# Changing side chains on a minibinder for a Flavobacteriaceae outer membrane protein

The target is an outer membrane protein beta-barrel domain-containing protein from Flavobacteriaceae.

Target sequence: MKRMITSLLAIFAFSAISHAQTPEKSDKQDVRFRVKSGLNISNVSDDSNSKSKAGFHIGAAAEIFVTDKFSIQPELQYSMQGTKSKNDFIIDGVLVTNMQVNTNYINVPVMAKYYVAEGFSIQAGPQLGFLVKSETEADLRLGSETASITNNIKSNTNKVDFGLNFGAAYDLSFGLFFDARYNLGLTDILKNADGQHRVFQLGVGYKF

Starting binder: MLHYDLLLGVRGNKKEYQALVEELKKQGGPEAEREAAHAERMIGILSRMETTLEEIVAEEQAARAAAHQ

The two are predicted to dock like this:
Amino acid sequence: MKRMITSLLAIFAFSAISHAQTPEKSDKQDVRFRVKSGLNISNVSDDSNSKSKAGFHIGAAAEIFVTDKFSIQPELQYSMQGTKSKNDFIIDGVLVTNMQVNTNYINVPVMAKYYVAEGFSIQAGPQLGFLVKSETEADLRLGSETASITNNIKSNTNKVDFGLNFGAAYDLSFGLFFDARYNLGLTDILKNADGQHRVFQLGVGYKF
Amino acid sequence: MLHYDLLLGVRGNKKEYQALVEELKKQGGPEAEREAAHAERMIGILSRMETTLEEIVAEEQAARAAAHQ
Repeated sequence: MKRMITSLLAIFAFSAISHAQTPEKSDKQDVRFRVKSGLNISNVSDDSNSKSKAGFHIGAAAEIFVTDKFSIQPELQYSMQGTKSKNDFIIDGVLVTNMQVNTNYINVPVMAKYYVAEGFSIQAGPQLGFLVKSETEADLRLGSETASITNNIKSNTNKVDFGLNFGAAYDLSFGLFFDARYNLGLTDILKNADGQHRVFQLGVGYKF
Repeated sequence: MLHYDLLLGVRGNKKEYQALVEELKKQGGPEAEREAAHAERMIGILSRMETTLEEIVAEEQAARAAAHQ
């Protein structure tokens, strides 16, 4: 992991340096770094008994301007995702309550951004996610017998996730920015079941 | 997808109780025997849940395979 992260940072820095060429620099290519954190409202597709789960994300990005109004922004983000059950289950007489699935990723979005007005941009791009944690939690009850389960299901969860992001950001003149983003997962979360991530993000951060 | 997630959780919890029963039988004595009996009841409950969930998940997977044709 350390070598991979170091290699990604080196590639990132090298790409930024490569864009500082003349005569193409007449298109005002520069690099600006961002850090952000914020709220996740995450759910899954393809399950009528799922509801949104709150979480958070934190990350950093390099925004590489191709023109004055168009940039490419690779990112690295830690993201807490998953879902909760909407309704209780009954399985063979056992009541299942408070069920939730916790899946955490290191995500690598690459966003194309277009500034439709000063400081205001729309954005879209692909995202790869690399699984860090996957667990199931639930409470069980049968008559007077009760139990709580928490179980690691990482071996049954796909290690790599792929999706598309869509969003917008608003930059203030002193470096503060806000963004809103929707991640439309395109690959299944679990190895043997249908269901893709659906994550809405609200973020705040600082542009250097 | 929630049924499969639950099945995985039930399997894991069942294994934990099985390990607990084995440890309690090594200890022995009236208290360990009472705790082992409780754990064995939980194993039974989780095993029935597992069987039912395996059937539900198998049906869901079959329906998904048919829809992908």

All structures and binding effects here come from computer prediction, not from laboratory measurement.

## Candidate 1: L8R

Binder L8, in helix 1, rests against target loop residues I153 and N156, and its backbone hydrogen bonds to target N151. The model estimates that L8R greatly diminishes binding relative to the parent, here the starting design. No reliable bound pose emerges. A long, charged arginine is probably a poor substitute for leucine against the greasy isoleucine.

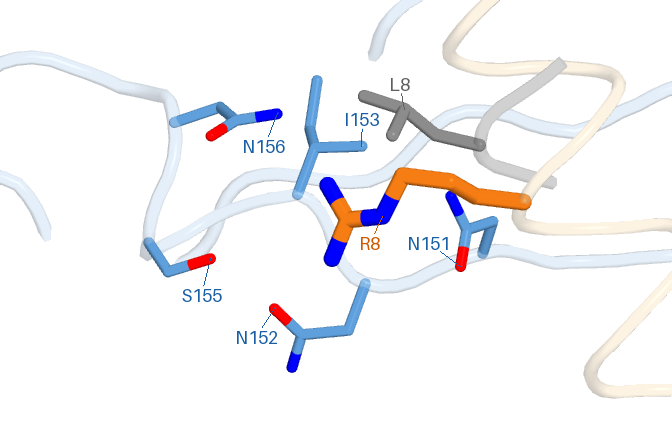
L8R near target N151, I153 and N156, with the old side chain gray, the new one orange and target residues blue. Each close-up shows one of several predicted models, with close polar atoms joined by dashes; the description keeps to bonds found in a majority of the models.

## Candidate 2: L8I + M49E

Alongside another change at binder L8, this alters M49 in helix 2, which contacts target strand residues I91, V94 and L140. When it comes to this pair, predicted binding gets much worse, with no convincing placement of the binder. Pressing a carboxylate into three hydrocarbon side chains looks costly, though the branched isoleucine could also contribute.

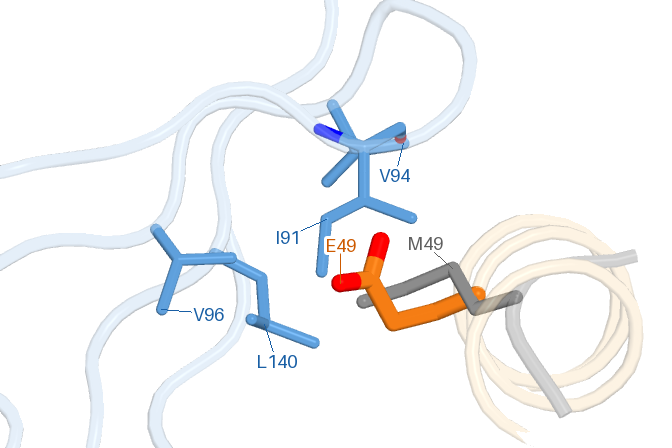
M49E beside target I91, V94, V96 and L140.

## Candidate 3: H3F

Binder H3 leans on target F89. Think of H3F as roughly neutral for predicted binding. Phenylalanine keeps that contact, so either ring seems to serve. Binder M1 and M42 pick up contacts while L2 sheds some, and the parent stays.

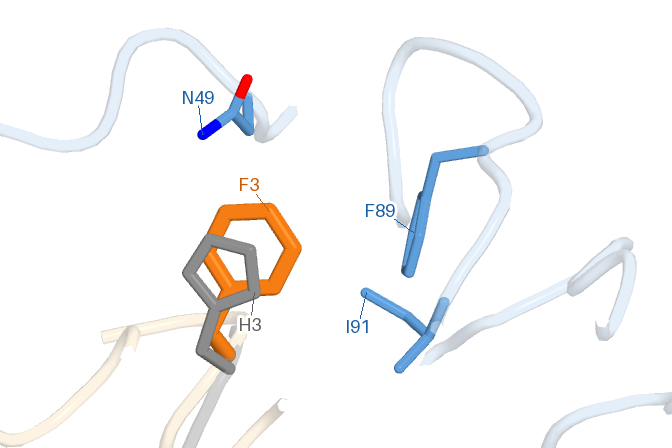
H3F with target N49, F89 and I91.

## Candidate 4: Y4M + R64K

Binder Y4 lies against target loop residues L190, N192 and A193 and hydrogen bonds to N192. Binder R64, in helix 2, forms a salt bridge with target D194. The predicted outcome is a gain of affinity, making this the new parent.

M4 touches the same three residues without the hydrogen bond, and K64 stays against D194, though no salt bridge appears in this structure. Elsewhere, binder E16 gains a hydrogen bond to target N151, and binder M1 reaches target G195. Flexible methionine may fit the loop more easily than tyrosine, but neither change is tried alone.

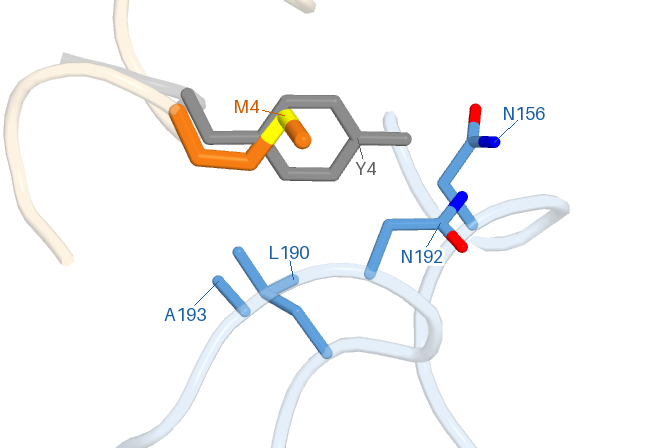
Y4M among target N156, L190, N192 and A193.

## Candidate 5: M1D + D5E

Binder M1 nestles against target V44, I189, L190 and G195, with a backbone hydrogen bond to D47. Binder D5 touches target V101 and bonds through its backbone to T136. The model estimates that the pair sharply weakens binding, and it finds no trustworthy pose. Both new side chains are acidic and would face largely nonpolar surroundings, while target D47 and D194 might also repel the aspartate.

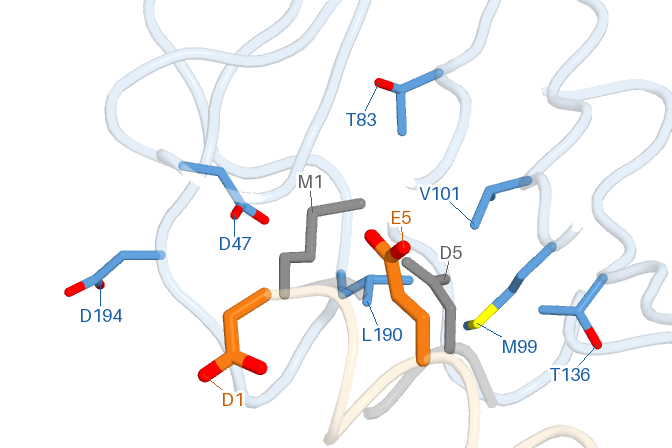
M1D + D5E with target D47, M99, V101, T136, L190 and D194.

## Candidate 6: L2F + L6F

Binder L2 contacts target D47, N49, S50, S85, F89 and M99, and binder L6 meets target F89, V96 and M99. With both leucines enlarged, predicted binding gets far worse and the complex becomes uncertain. Phenylalanine is still hydrophobic, so shape is the likelier problem. One or both rings may be too bulky.

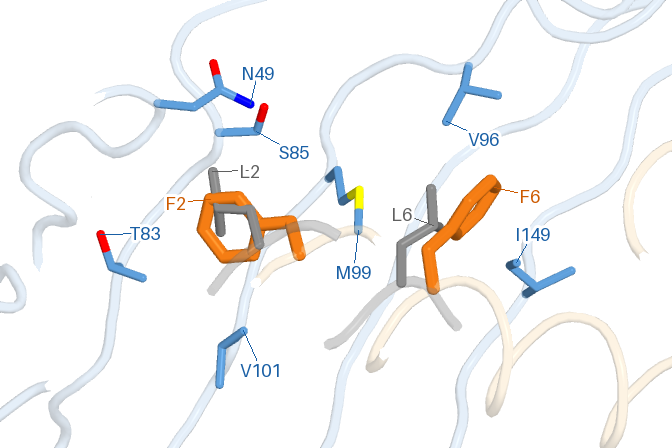
L2F + L6F near target N49, S85, V96, M99 and V101.

## Candidate 7: H3F + M42S

The change at binder H3, next to target F89, returns with one at binder M42, which only grazes target E145 and A147. Think of this as a predicted downgrade to binding. F3 still meets F89, while S42 has no consistent target contact. Since H3F is about neutral on the earlier parent, suspicion falls on M42S, which may remove light packing or destabilize helix 2.

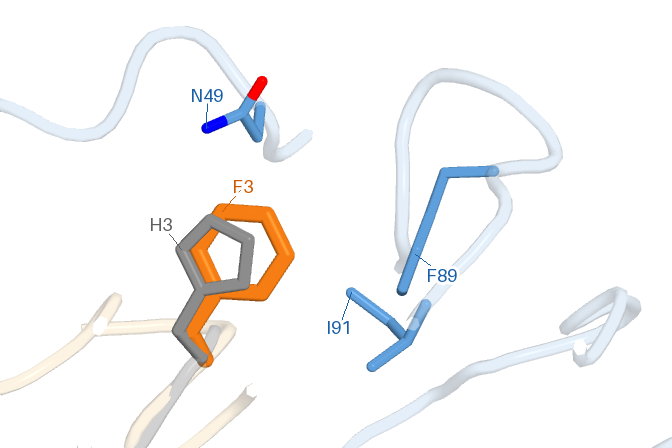
H3F shown with target N49, F89 and I91.

## Candidate 8: R41F + M49Q

Binder R41 makes a salt bridge with target E145, and binder M49 covers target I91, V94 and L140. The predicted outcome is a large loss of affinity, with no dependable pose. Glutamine is close to methionine in size, but its polar amide would find no partner among those side chains. The phenylalanine could share the blame.

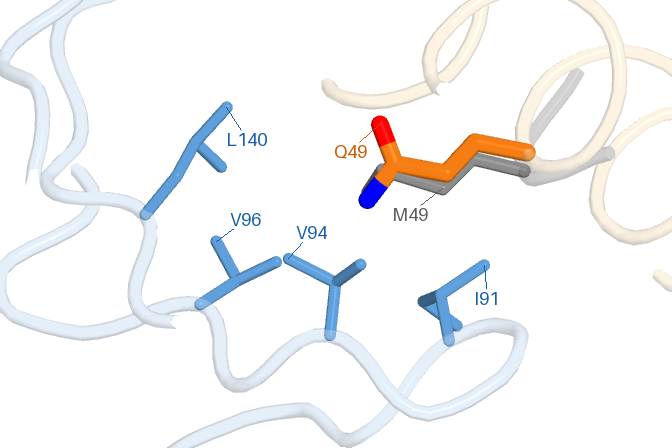
M49Q facing target I91, V94, V96 and L140.

## Candidate 9: M49F

This time binder M49, on the same I91, V94 and L140 patch of the target, changes alone. The model estimates that M49F severely diminishes binding, and it cannot settle on a pose. Being hydrophobic is apparently not enough here. The site may need a slim chain that can bend between the target's branched residues.

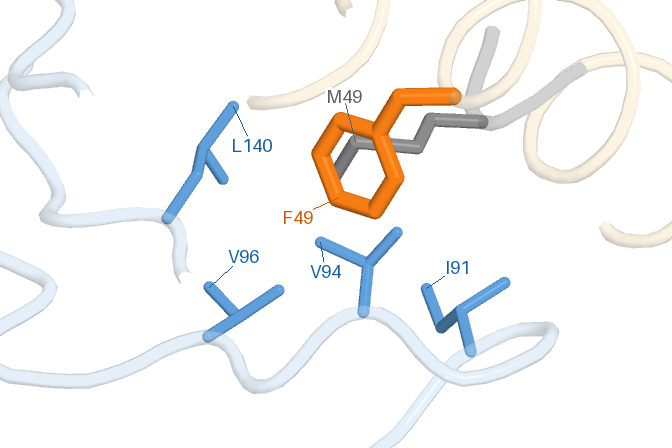
M49F at target I91, V94, V96 and L140.

## Candidate 10: L53E + Q61Y

In helix 2, binder L53 touches target I91, while binder Q61 hydrogen bonds to the backbone of target N192. When it comes to these two changes, predicted binding falls steeply and no credible complex remains. Glutamate would put charge against a hydrophobic residue, and tyrosine may be unable to reproduce the amide's bond. Either could be responsible.

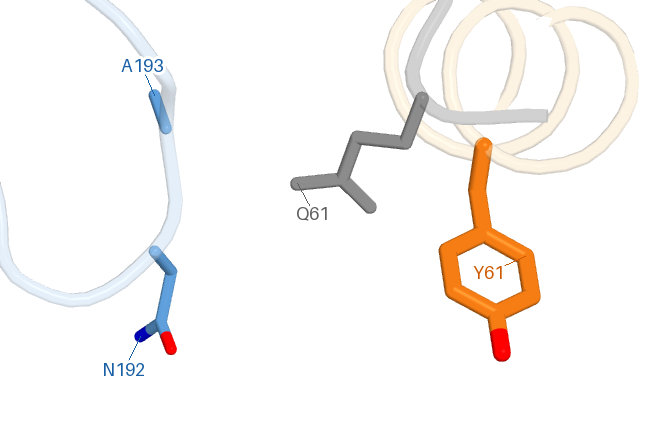
Q61Y overlaid on the parent's pose, beside target N192 and A193.

## Candidate 11: L6I

Binder L6 sits against target F89, V96 and M99. Think of L6I as a major downgrade to predicted binding, one that leaves the binder's position unresolved. The two residues are isomers, so geometry is the likely cause. Isoleucine branches closer to the backbone, which may spoil the fit and is less comfortable in a helix.

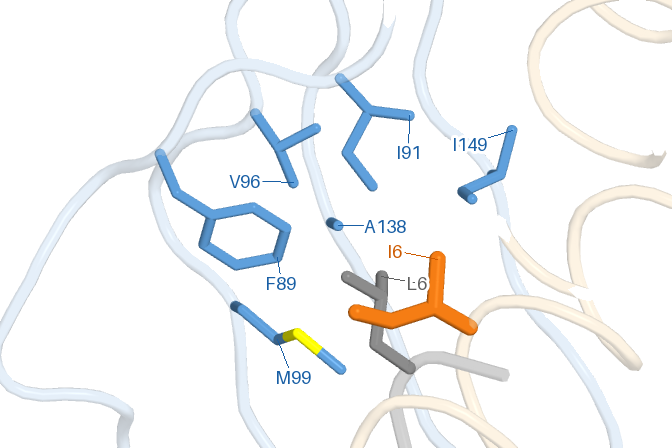
L6I surrounded by target F89, I91, V96, M99, A138 and I149.

## Candidate 12: L6W + I45L

Binder L6 changes again, now with binder I45, which contacts target L142 and E145. The predicted outcome is a heavy loss of affinity, without a reliable pose. Tryptophan probably overfills a site that seems shaped for leucine. I45L cannot be judged separately.

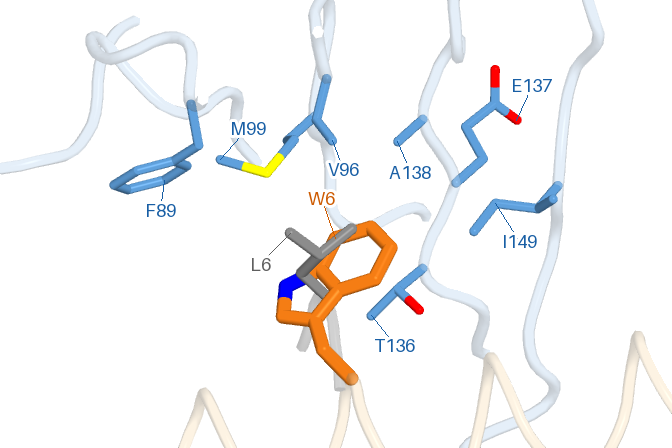
L6W near target F89, V96, M99, T136, A138 and I149.

## Candidate 13: D5A

Binder D5 lies against target V101, with its backbone bonded to target T136. The model estimates that D5A boosts binding, and this candidate becomes the parent.

A5 only brushes target M99, V101, T136, I153 and L190. Binder M1 now reaches V101 and binder M42 meets E145, while a few contacts fade, including those of binder L2 and H3 with F89. The benefit probably comes from taking a charge out of a mostly nonpolar hollow, perhaps helped by alanine's preference for helices.

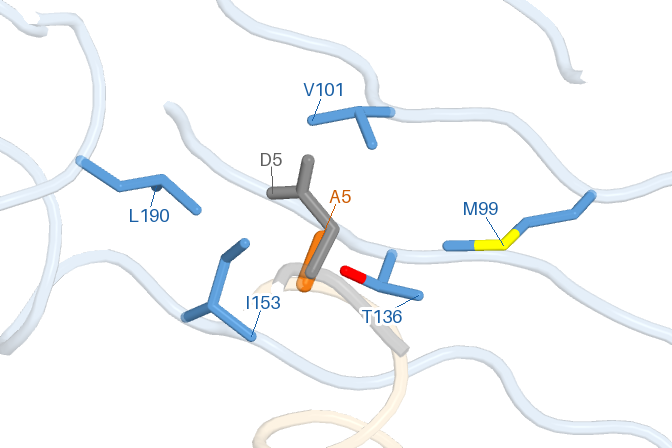
D5A amid target M99, V101, T136, I153 and L190.

## Candidate 14: H3M + G12N

In this parent, binder H3 just skims target F89 and I91, and binder G12 is in faint contact with target N151. When it comes to H3M + G12N, predicted binding gets worse. Yet M3 rests on F89, and N12 touches N151 and hydrogen bonds to the backbone of target N152. Apart from binder M42 losing its contact with target E145, the contacts offer no explanation.

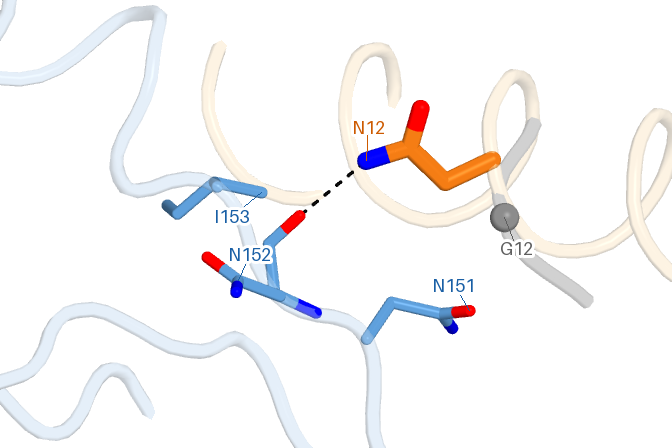
G12N next to target N151, N152 and I153.

## Candidate 15: M1N + G9N

Binder M1 contacts target V44, V101, I189 and L190, with its backbone bonded to D47. Binder G9 lightly touches target T136, I149, N151 and I153. Think of this pair as about neutral for predicted binding, so the parent stays.

Binder N1 leaves the hydrophobic cluster for target A193 and a backbone hydrogen bond with D194. Binder N9 bonds to the backbones of target T136, I149 and N151 and also to the T136 side chain. These gains may offset the lost methionine packing and the hydrogen bonds that binder E16 and H38 give up, but the two changes are not separated.

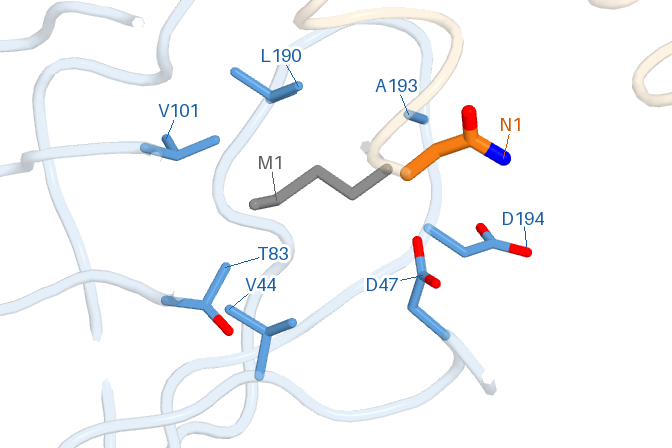
M1N with target V44, D47, V101, L190, A193 and D194.

## Candidate 16: N13L + R41H

Binder N13 rests on target I149, and binder R41 is salt-bridged to target E145. The predicted outcome is a gain of affinity, and both changes go into the parent.

L13 keeps the I149 contact, and H41 lies against E145 without a salt bridge. Leucine is a natural partner for an exposed isoleucine on a strand, which could explain the gain, although histidine may contribute too. The salt bridge appears dispensable in this combination.

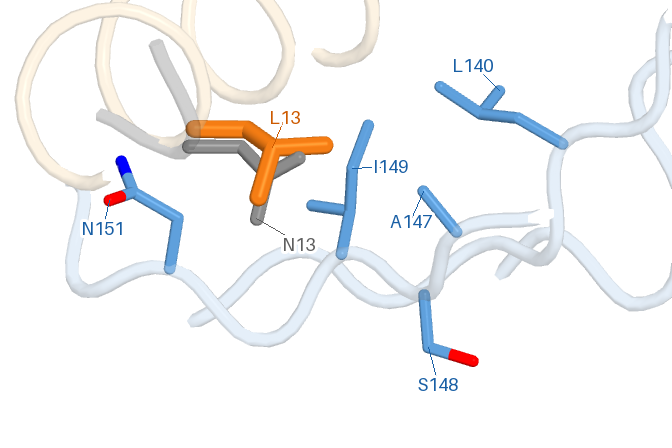
L13 replacing N13 near target L140, A147, I149 and N151.

## Candidate 17: G12T

Binder G12 makes only glancing contact with target N151. The model estimates that G12T diminishes binding, even though threonine now sits against N151. Together with candidate 14, this suggests that helix 1 has little room for a side chain where it passes this strand.

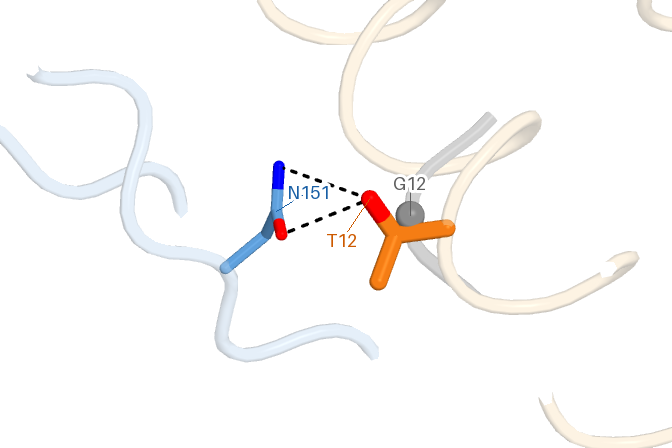
G12T beside target N151.

## The best design

The best design is candidate 16, carrying Y4M + D5A + N13L + R41H + R64K. It is predicted to bind far better than the start, and its interface is modelled with confidence.

Final binder: MLHMALLLGVRGLKKEYQALVEELKKQGGPEAEREAAHAEHMIGILSRMETTLEEIVAEEQAAKAAAHQ

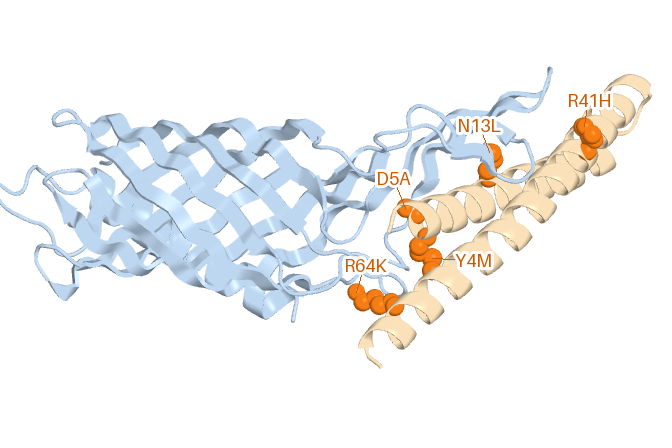
The final complex, with the target pale blue, the binder pale orange and side chains that differ from the start as orange spheres.

## What this target wants

The predictions favor closely fitted hydrophobic side chains. In binder helix 1, that means L6 against target F89, V96 and M99, and L8 against target I153, with L2 also making broad contact. In helix 2, they favor flexible M49 on target I91, V94 and L140, flanked by I45 on L142 and by T52 and L53 on I91. Single changes make the case at positions 6, 8 and 49, whereas the evidence for L2, I45 and L53 comes only from pairs.

Small residues are favored at two binder positions, alanine at 5 and glycine at 12. M4 on target L190 and L13 on target I149 each belong to an improving pair. Position 3 accepts either histidine or phenylalanine, and M1 can give way to asparagine when position 9 does too.

The final model also keeps polar links from binder H38 to target E145, Q61 to the target N192 backbone, and K64 to target D194, where the salt bridge is present again. Extra hydrogen bonds do not reliably improve predicted binding, however. The predictions argue against charge on the hydrophobic patches, aromatic rings at binder positions 6 and 49, isoleucine at 6, and added bulk at 12.